Student: I want to understand the surface this nanobody covers. It belongs to the JAB1/MPN/MOV34 metalloenzyme domain-containing protein from Gemmatimonadota, and it seems to combine helix faces, a short stretch of strand and a loop rich in aromatic residues. These are the two chains we start from, each numbered sequentially from its first residue.
Target: MIIDEEVLSGISRQLEAAYPEEACGGLLGRMVDESDVAVVEAVPLDNEREDERRRRYLIGPDAVLALERRAEKAELQVIGFYHSHPDAHALPSKSDREHAWPWYIYLIVQVQFGSATNTRAWRLTEDQEHFAPVAVDARESM
Starting nanobody: QVQLVETGGGLVQPGGSLRLSCTASGFSIADYLATWYRQAPGKQRELVAVISLTGTQKNYTDSVRGRFTISRDNTKNMVYLQMNSLKPEDTAVYYCNVHGSDSWGQGTQVTVSS

The two are predicted to dock like this:
Amino acid sequence: MIIDEEVLSGISRQLEAAYPEEACGGLLGRMVDESDVAVVEAVPLDNEREDERRRRYLIGPDAVLALERRAEKAELQVIGFYHSHPDAHALPSKSDREHAWPWYIYLIVQVQFGSATNTRAWRLTEDQEHFAPVAVDARESM
Amino acid sequence: QVQLVETGGGLVQPGGSLRLSCTASGFSIADYLATWYRQAPGKQRELVAVISLTGTQKNYTDSVRGRFTISRDNTKNMVYLQMNSLKPEDTAVYYCNVHGSDSWGQGTQVTVSS
């Protein structure tokens, strides 16, 4: 996964601002090759609701539909999603696996004591039983 | 009464084509990412293709890329799999699903003989 440092910094600021609560968003970009992607835009998603802690990873069809329409208008694709783990490792949880969609990349950001400290990317395996790591290549914008 | 019914399987020669249909009832398929899976005898069920809610994003397992095409018609509550250049290795029961559910239909048998 290729991502401009400015885009990644914007994600980190959003997730830090929501600390100690989880926050999330969508990733818009392009396929680079059959297994790699370039992130062009991060889109914050609203994460409010009945139980903020229990709904932190819920990516509903309305949110995905809105992202697909935004991506189409910008001539991009929805390539994945991001969310924070406040005071926890940037590892996918059981809930993350149960709500994950195949082929999307999931960017998890550890926010420890209000600071983004570790960023990891993951993709669900084809059998949907596990997450495999995805390399994050943060680049300076030109 | 949530139900997915697969149709369109059959016996076909290597290099032939089939079109599979998945009919949804009791819910709107437009709200879901839709998938095709297949299972050959004695093997694990494997992902074949996926299509996004609007149909603008599609992906395929490597062994079928360029030969199979997933599509959807949300107004008819249907998902399709066009299978071209079929090979004996494509012989399996094919299933459609949404959201990777554990609720599976009967599937439709595809047999590529020779």

Tutor: Think of that surface as two neighbouring areas. One is greasy: the target's W101, P102, W103 and Y104 in a loop, with P61, V64 and L65 on a helix nearby. The other is polar and acidic: E68 and E72 on the helices, E34 and E126 in loops. In the starting model, the binder's L33, V50, L53 and N59 pack against the greasy part, while S52 and T54 hydrogen-bond to E68. Keep one caution in mind: each verdict on binding is a prediction resting on a score for a modelled interface, and the structures are modelled too, so nothing here is measured.

Student: Start with L33->R. In the starting design, the binder's L33 packs on the target's W101, P102 and Y104. Is this change expected to be affinity-enhancing or affinity-reducing?

Tutor: Expected to be reducing, and plainly so; the starting design remains the current lead. The model finds no dependable placement for R33, so there are no new contacts to read. A likely reason is that a long, charged side chain suits this greasy pocket poorly.

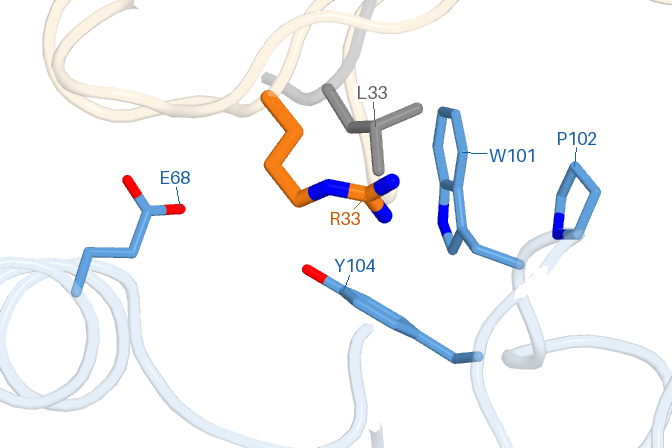
L33->R on the binder, with the old side chain in gray, the new one in orange, and the target's E68, W101, P102 and Y104 in blue. Each close-up shows one of several predicted models, with close polar atoms joined by dashes; the description keeps to bonds found in a majority of the models.

Student: Next, S52->L on the current lead. S52 hydrogen-bonds to the target's E68. How does this change alter binding?

Tutor: It is predicted to leave binding about as is, so the lead stays. L52 swaps the hydrogen bond for packing against E68 and V78. The modelled pose shifts as well, and the neighbouring L53 loses its packing on W101. Perhaps the new greasy contact roughly pays for what is lost.

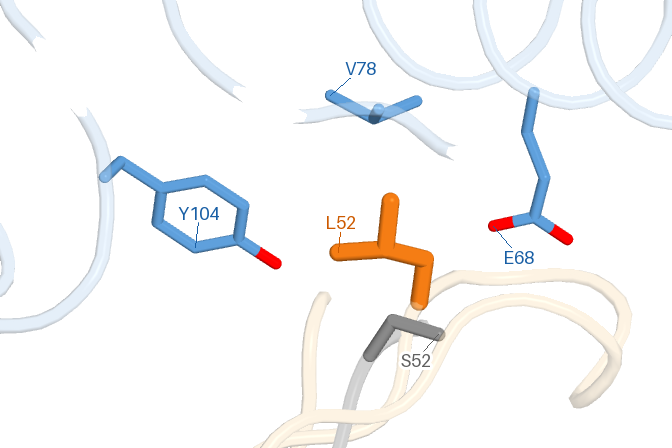
S52->L on the binder, shown with the target's E68, V78 and Y104.

Student: What about V50->I? V50 packs on the target's W103. Would I regret ordering it, binding-wise?

Tutor: Not really; predicted binding is essentially unchanged, and the lead is kept. I50 still packs on W103 and also reaches P102. Isoleucine is only slightly larger and just as greasy, so a small effect is plausible.

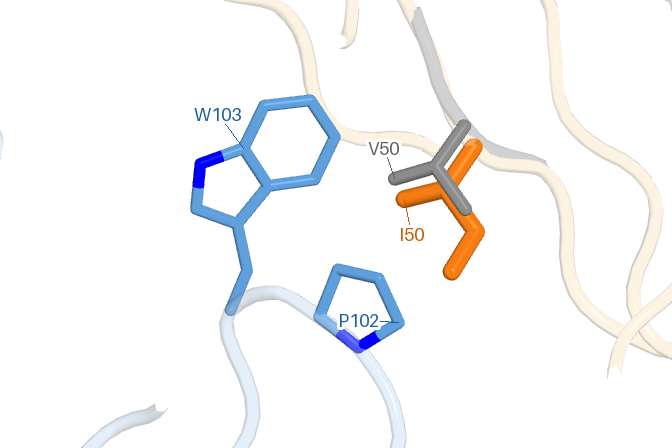
V50->I on the binder, shown with the target's P102 and W103.

Student: Back to position 33, with L33->M. The leucine there touches W101, P102 and Y104. Should I expect this to enhance affinity or reduce it?

Tutor: Neither; it is expected to come out about level, and the lead does not move. M33 keeps the packing on W101 but not on P102 or Y104. Methionine is still uncharged and greasy, which may be why it is tolerated where arginine is not.

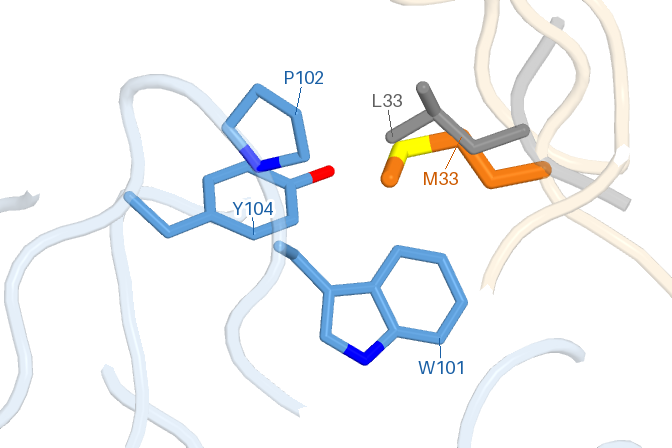
L33->M on the binder, shown with the target's W101, P102 and Y104.

Student: Now three changes at once: L33->I, T54->V and N59->G. L33 packs on the aromatic loop, T54 packs on E68 and hydrogen-bonds to it through both backbone and side chain, and N59 packs on W103. What does the set do to binding?

Tutor: It is predicted to erode binding, a plain loss, so the lead stays. None of the three new residues gets a reliable placement. Valine has no hydroxyl to offer E68 and glycine has no side chain to lay on W103, so either could contribute, but the set can't tell us which change does the harm.

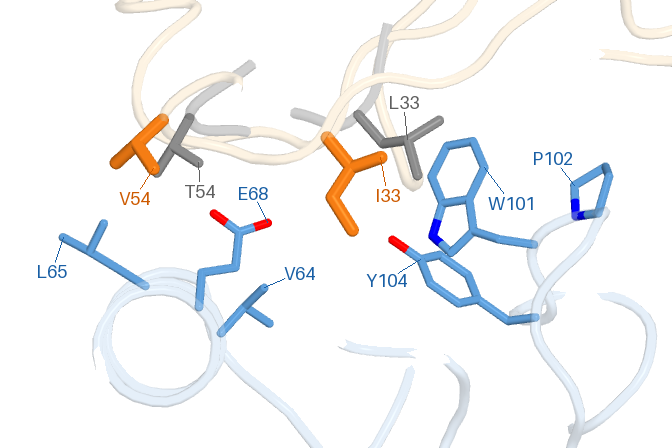
L33->I and T54->V on the binder, shown with the target's V64, L65, E68, W101, P102 and Y104.

Student: Then take position 54 alone, with T54->Y. The threonine packs on E68 and hydrogen-bonds to it. Is this one I'd regret ordering?

Tutor: Probably; binding is predicted to get plainly worse, and the lead is unchanged. Y54 has no trustworthy position in the model. Tyrosine does carry a hydroxyl, so my inference is that its bulk is the problem beside E68.

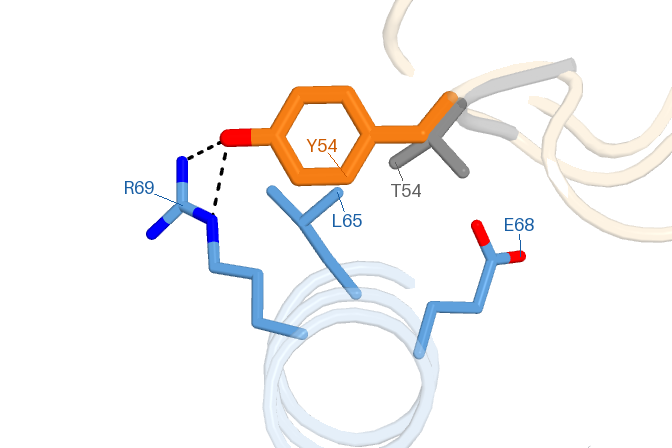
T54->Y on the binder, shown with the target's L65, E68 and R69.

Student: N59->W puts an aromatic where N59 packs on the target's W103. Enhancing or reducing?

Tutor: Expected to be reducing, again by a plain margin, so we keep the lead. W59 can't be placed with confidence. An aromatic facing an aromatic sounds attractive, but tryptophan is far larger than asparagine, and there may be no room for it.

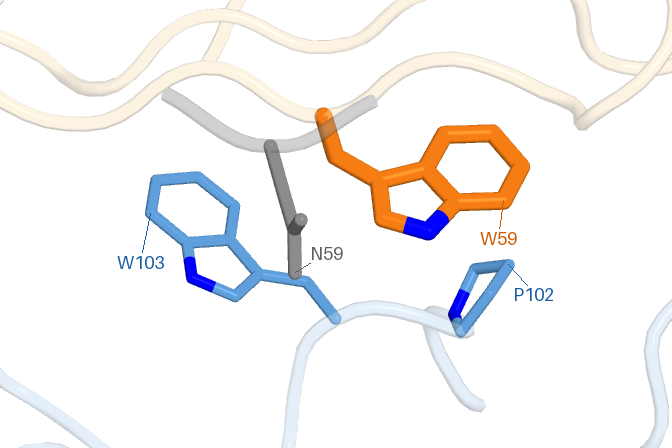
N59->W on the binder, shown with the target's P102 and W103.

Student: Position 54 again, this time T54->S, with the same threonine contacts to E68 at stake. What happens to binding?

Tutor: It is predicted to boost binding, a plain gain, and this design becomes the current lead. S54 keeps both the backbone and the side-chain hydrogen bonds to E68 and gives up the packing. Elsewhere, the binder's Y37 now packs on the target's Q128. Serine is probably favored because it keeps the hydroxyl in a smaller side chain.

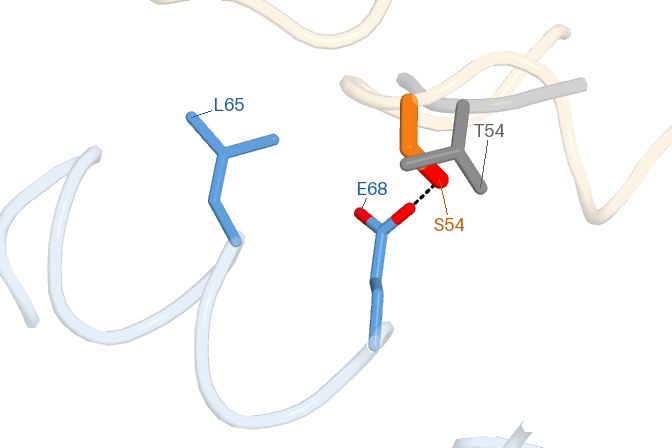
T54->S on the binder, shown with the target's L65 and E68.

Student: On that new lead, H99->G. H99 packs on the target's A100, W101 and P102, and its side chain hydrogen-bonds to the backbone of A100. Would I regret this one?

Tutor: No, it is predicted to improve binding, plainly, and it becomes the current lead. G99 itself keeps only a faint touch on W101. Meanwhile the backbone of the binder's L47 gains a hydrogen bond to E126 and D62 packs on E34, though Y37 loses Q128. Perhaps removing the bulk lets other parts of the binder sit closer.

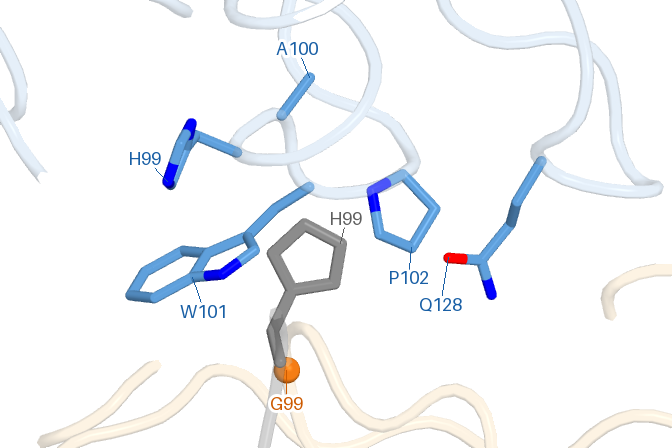
H99->G on the binder, shown with the target's H99, A100, W101, P102 and Q128.

Student: Another set, on the current lead: Y32->F, S52->R and G99->R. Y32 packs on W101, S52 hydrogen-bonds to E68, and G99 just brushes W101. Is that expected to help affinity or hurt it?

Tutor: Expected to be reducing, and by a large margin; the lead holds. The model offers no firm placement for any of the three. Two bulky, charged arginines arrive where small residues sat, which may be hard to fit, but the changes came together and the blame can't be divided.

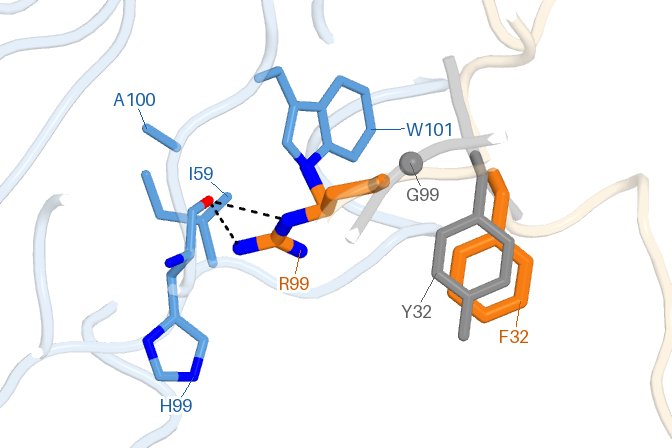
Y32->F and G99->R on the binder, shown with the target's I59, H99, A100 and W101.

Student: And Y32->I, L53->W and S54->R together? Y32 packs on W101. L53 packs on P61, V64, L65 and W101, and its backbone hydrogen-bonds to E68. S54 hydrogen-bonds to E68 by backbone and side chain. What does this do?

Tutor: It is predicted to erode binding badly, so the lead stays. All three new residues lack a dependable pose. The set disturbs greasy packing and the E68 contacts at once, a plausible reason for a large loss, though no single change can be singled out.

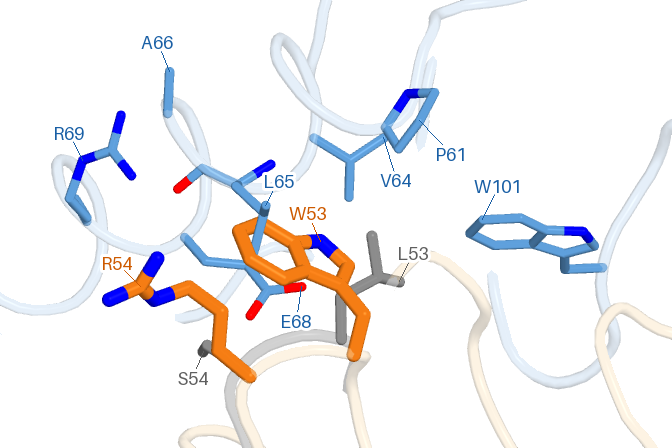
L53->W and S54->R laid onto the earlier design's pose, shown with the target's P61, V64, L65, A66, E68, R69 and W101.

Student: N97->L looks quieter, since N97 has only a marginal contact with the target's Q128. Is it something I'd regret ordering?

Tutor: Probably; binding is predicted to get far worse, and the lead is retained. L97 has the same marginal contact with Q128, while the backbone hydrogen bond from L47 to E126 disappears. That loss may matter, but the contacts don't really explain so large a drop.

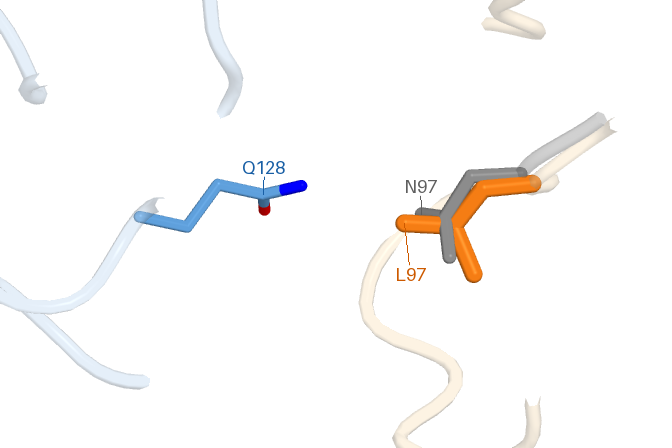
N97->L on the binder, shown with the target's Q128.

Student: What if I put the threonine back, S54->T, in the current lead? S54 hydrogen-bonds to E68 through backbone and side chain. Enhancing or reducing?

Tutor: Expected to be strongly reducing, so serine stays in the lead. T54 no longer gets a confident placement. Threonine is slightly bulkier, which agrees with the earlier preference for serine, but size alone hardly accounts for how large this loss is.

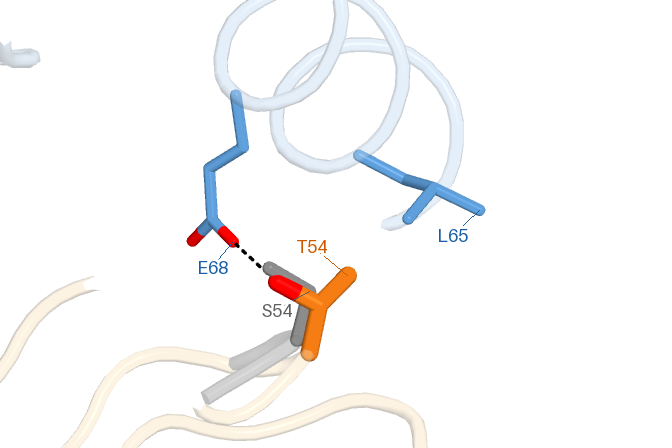
S54->T on the binder, shown with the target's L65 and E68.

Student: S52->D, then. S52 hydrogen-bonds to the target's E68. How does the change affect binding?

Tutor: It is predicted to erode binding heavily, and the lead is untouched. D52 has no reliable pose. The likely reason is charge: aspartate would bring a second negative group towards E68.

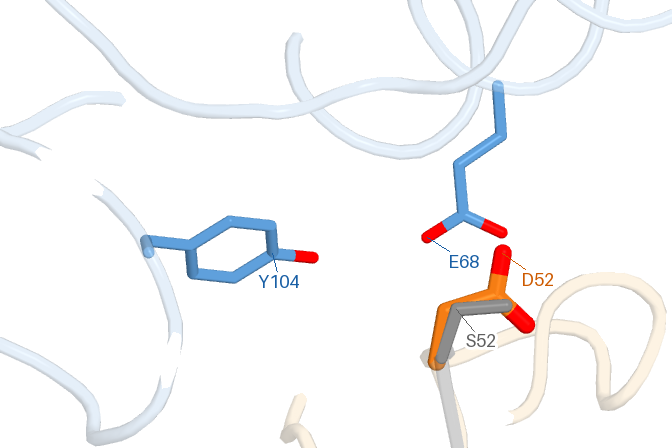
S52->D laid onto the earlier design's pose, shown with the target's E68 and Y104.

Student: One more set: D31->E, A34->L and T56->Y. D31 packs on P61, A34 has no steady contact with the target, and T56 packs on E72. Would I regret it?

Tutor: No, binding is predicted to improve plainly, and this becomes the current lead. E31 still packs on P61, and L34 still has no steady target contact. Y56 packs on A71 and E72, and its side chain hydrogen-bonds to the backbone of L76. Those added contacts make Y56 a reasonable candidate for the gain, but the three changes were never separated.

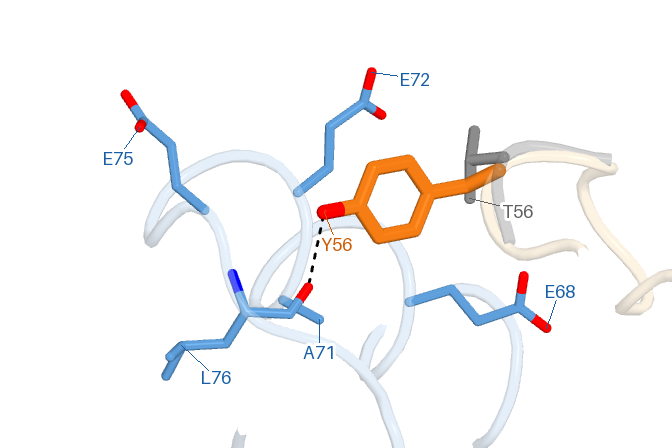
T56->Y on the binder, shown with the target's E68, A71, E72, E75 and L76.

Student: So where does that leave us?

Tutor: That was the last change, so the current lead is the overall best. It carries D31->E, A34->L, T54->S, T56->Y and H99->G, and is predicted to bind far better than the starting design, with moderate confidence in its modelled interface.
Final nanobody: QVQLVETGGGLVQPGGSLRLSCTASGFSIAEYLLTWYRQAPGKQRELVAVISLSGYQKNYTDSVRGRFTISRDNTKNMVYLQMNSLKPEDTAVYYCNVGGSDSWGQGTQVTVSS

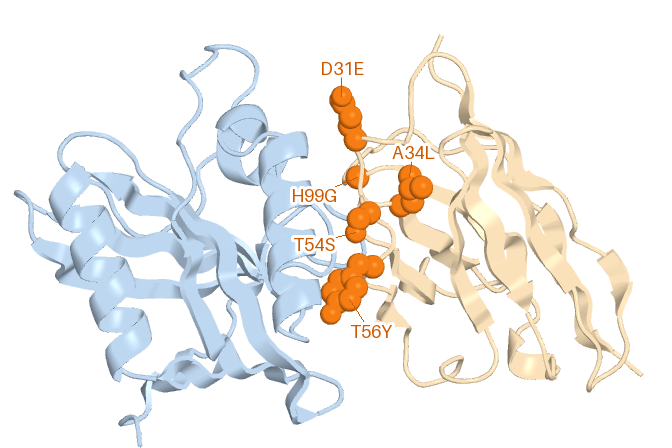
The whole final complex, with the target in pale blue, the binder in pale orange, and the side chains that differ from the start as orange spheres.

Student: What does this target want from a binder, then?

Tutor: The predictions favor a greasy side chain at 33, facing W101, P102 and Y104: leucine or methionine holds up, arginine does not, and isoleucine was tried only within a losing set. At 50, valine and isoleucine do equally well against W103. L53 bridges P61, V64, L65 and W101, and its one replacement, tryptophan, failed in company, so keeping leucine is the cautious choice.

Around E68, favor small and polar. Serine at 54 is the clearest lesson, since it beats threonine in both directions and tyrosine loses too. At 52, serine works and leucine is tolerated in the starting design, but aspartate is to be avoided; arginine remains unresolved because it came with other changes.

At 59, keep asparagine rather than tryptophan. At 99, glycine is favored over histidine, so more contact at one position doesn't guarantee better predicted binding. Leave N97 alone, even though its own contacts don't show why. Tyrosine at 56 looks promising for reaching A71, E72 and L76, with the doubt that it was never tested alone. In short, the predictions favor greasy residues against the aromatic loop, a small hydroxyl beside E68, and no added bulk or negative charge there.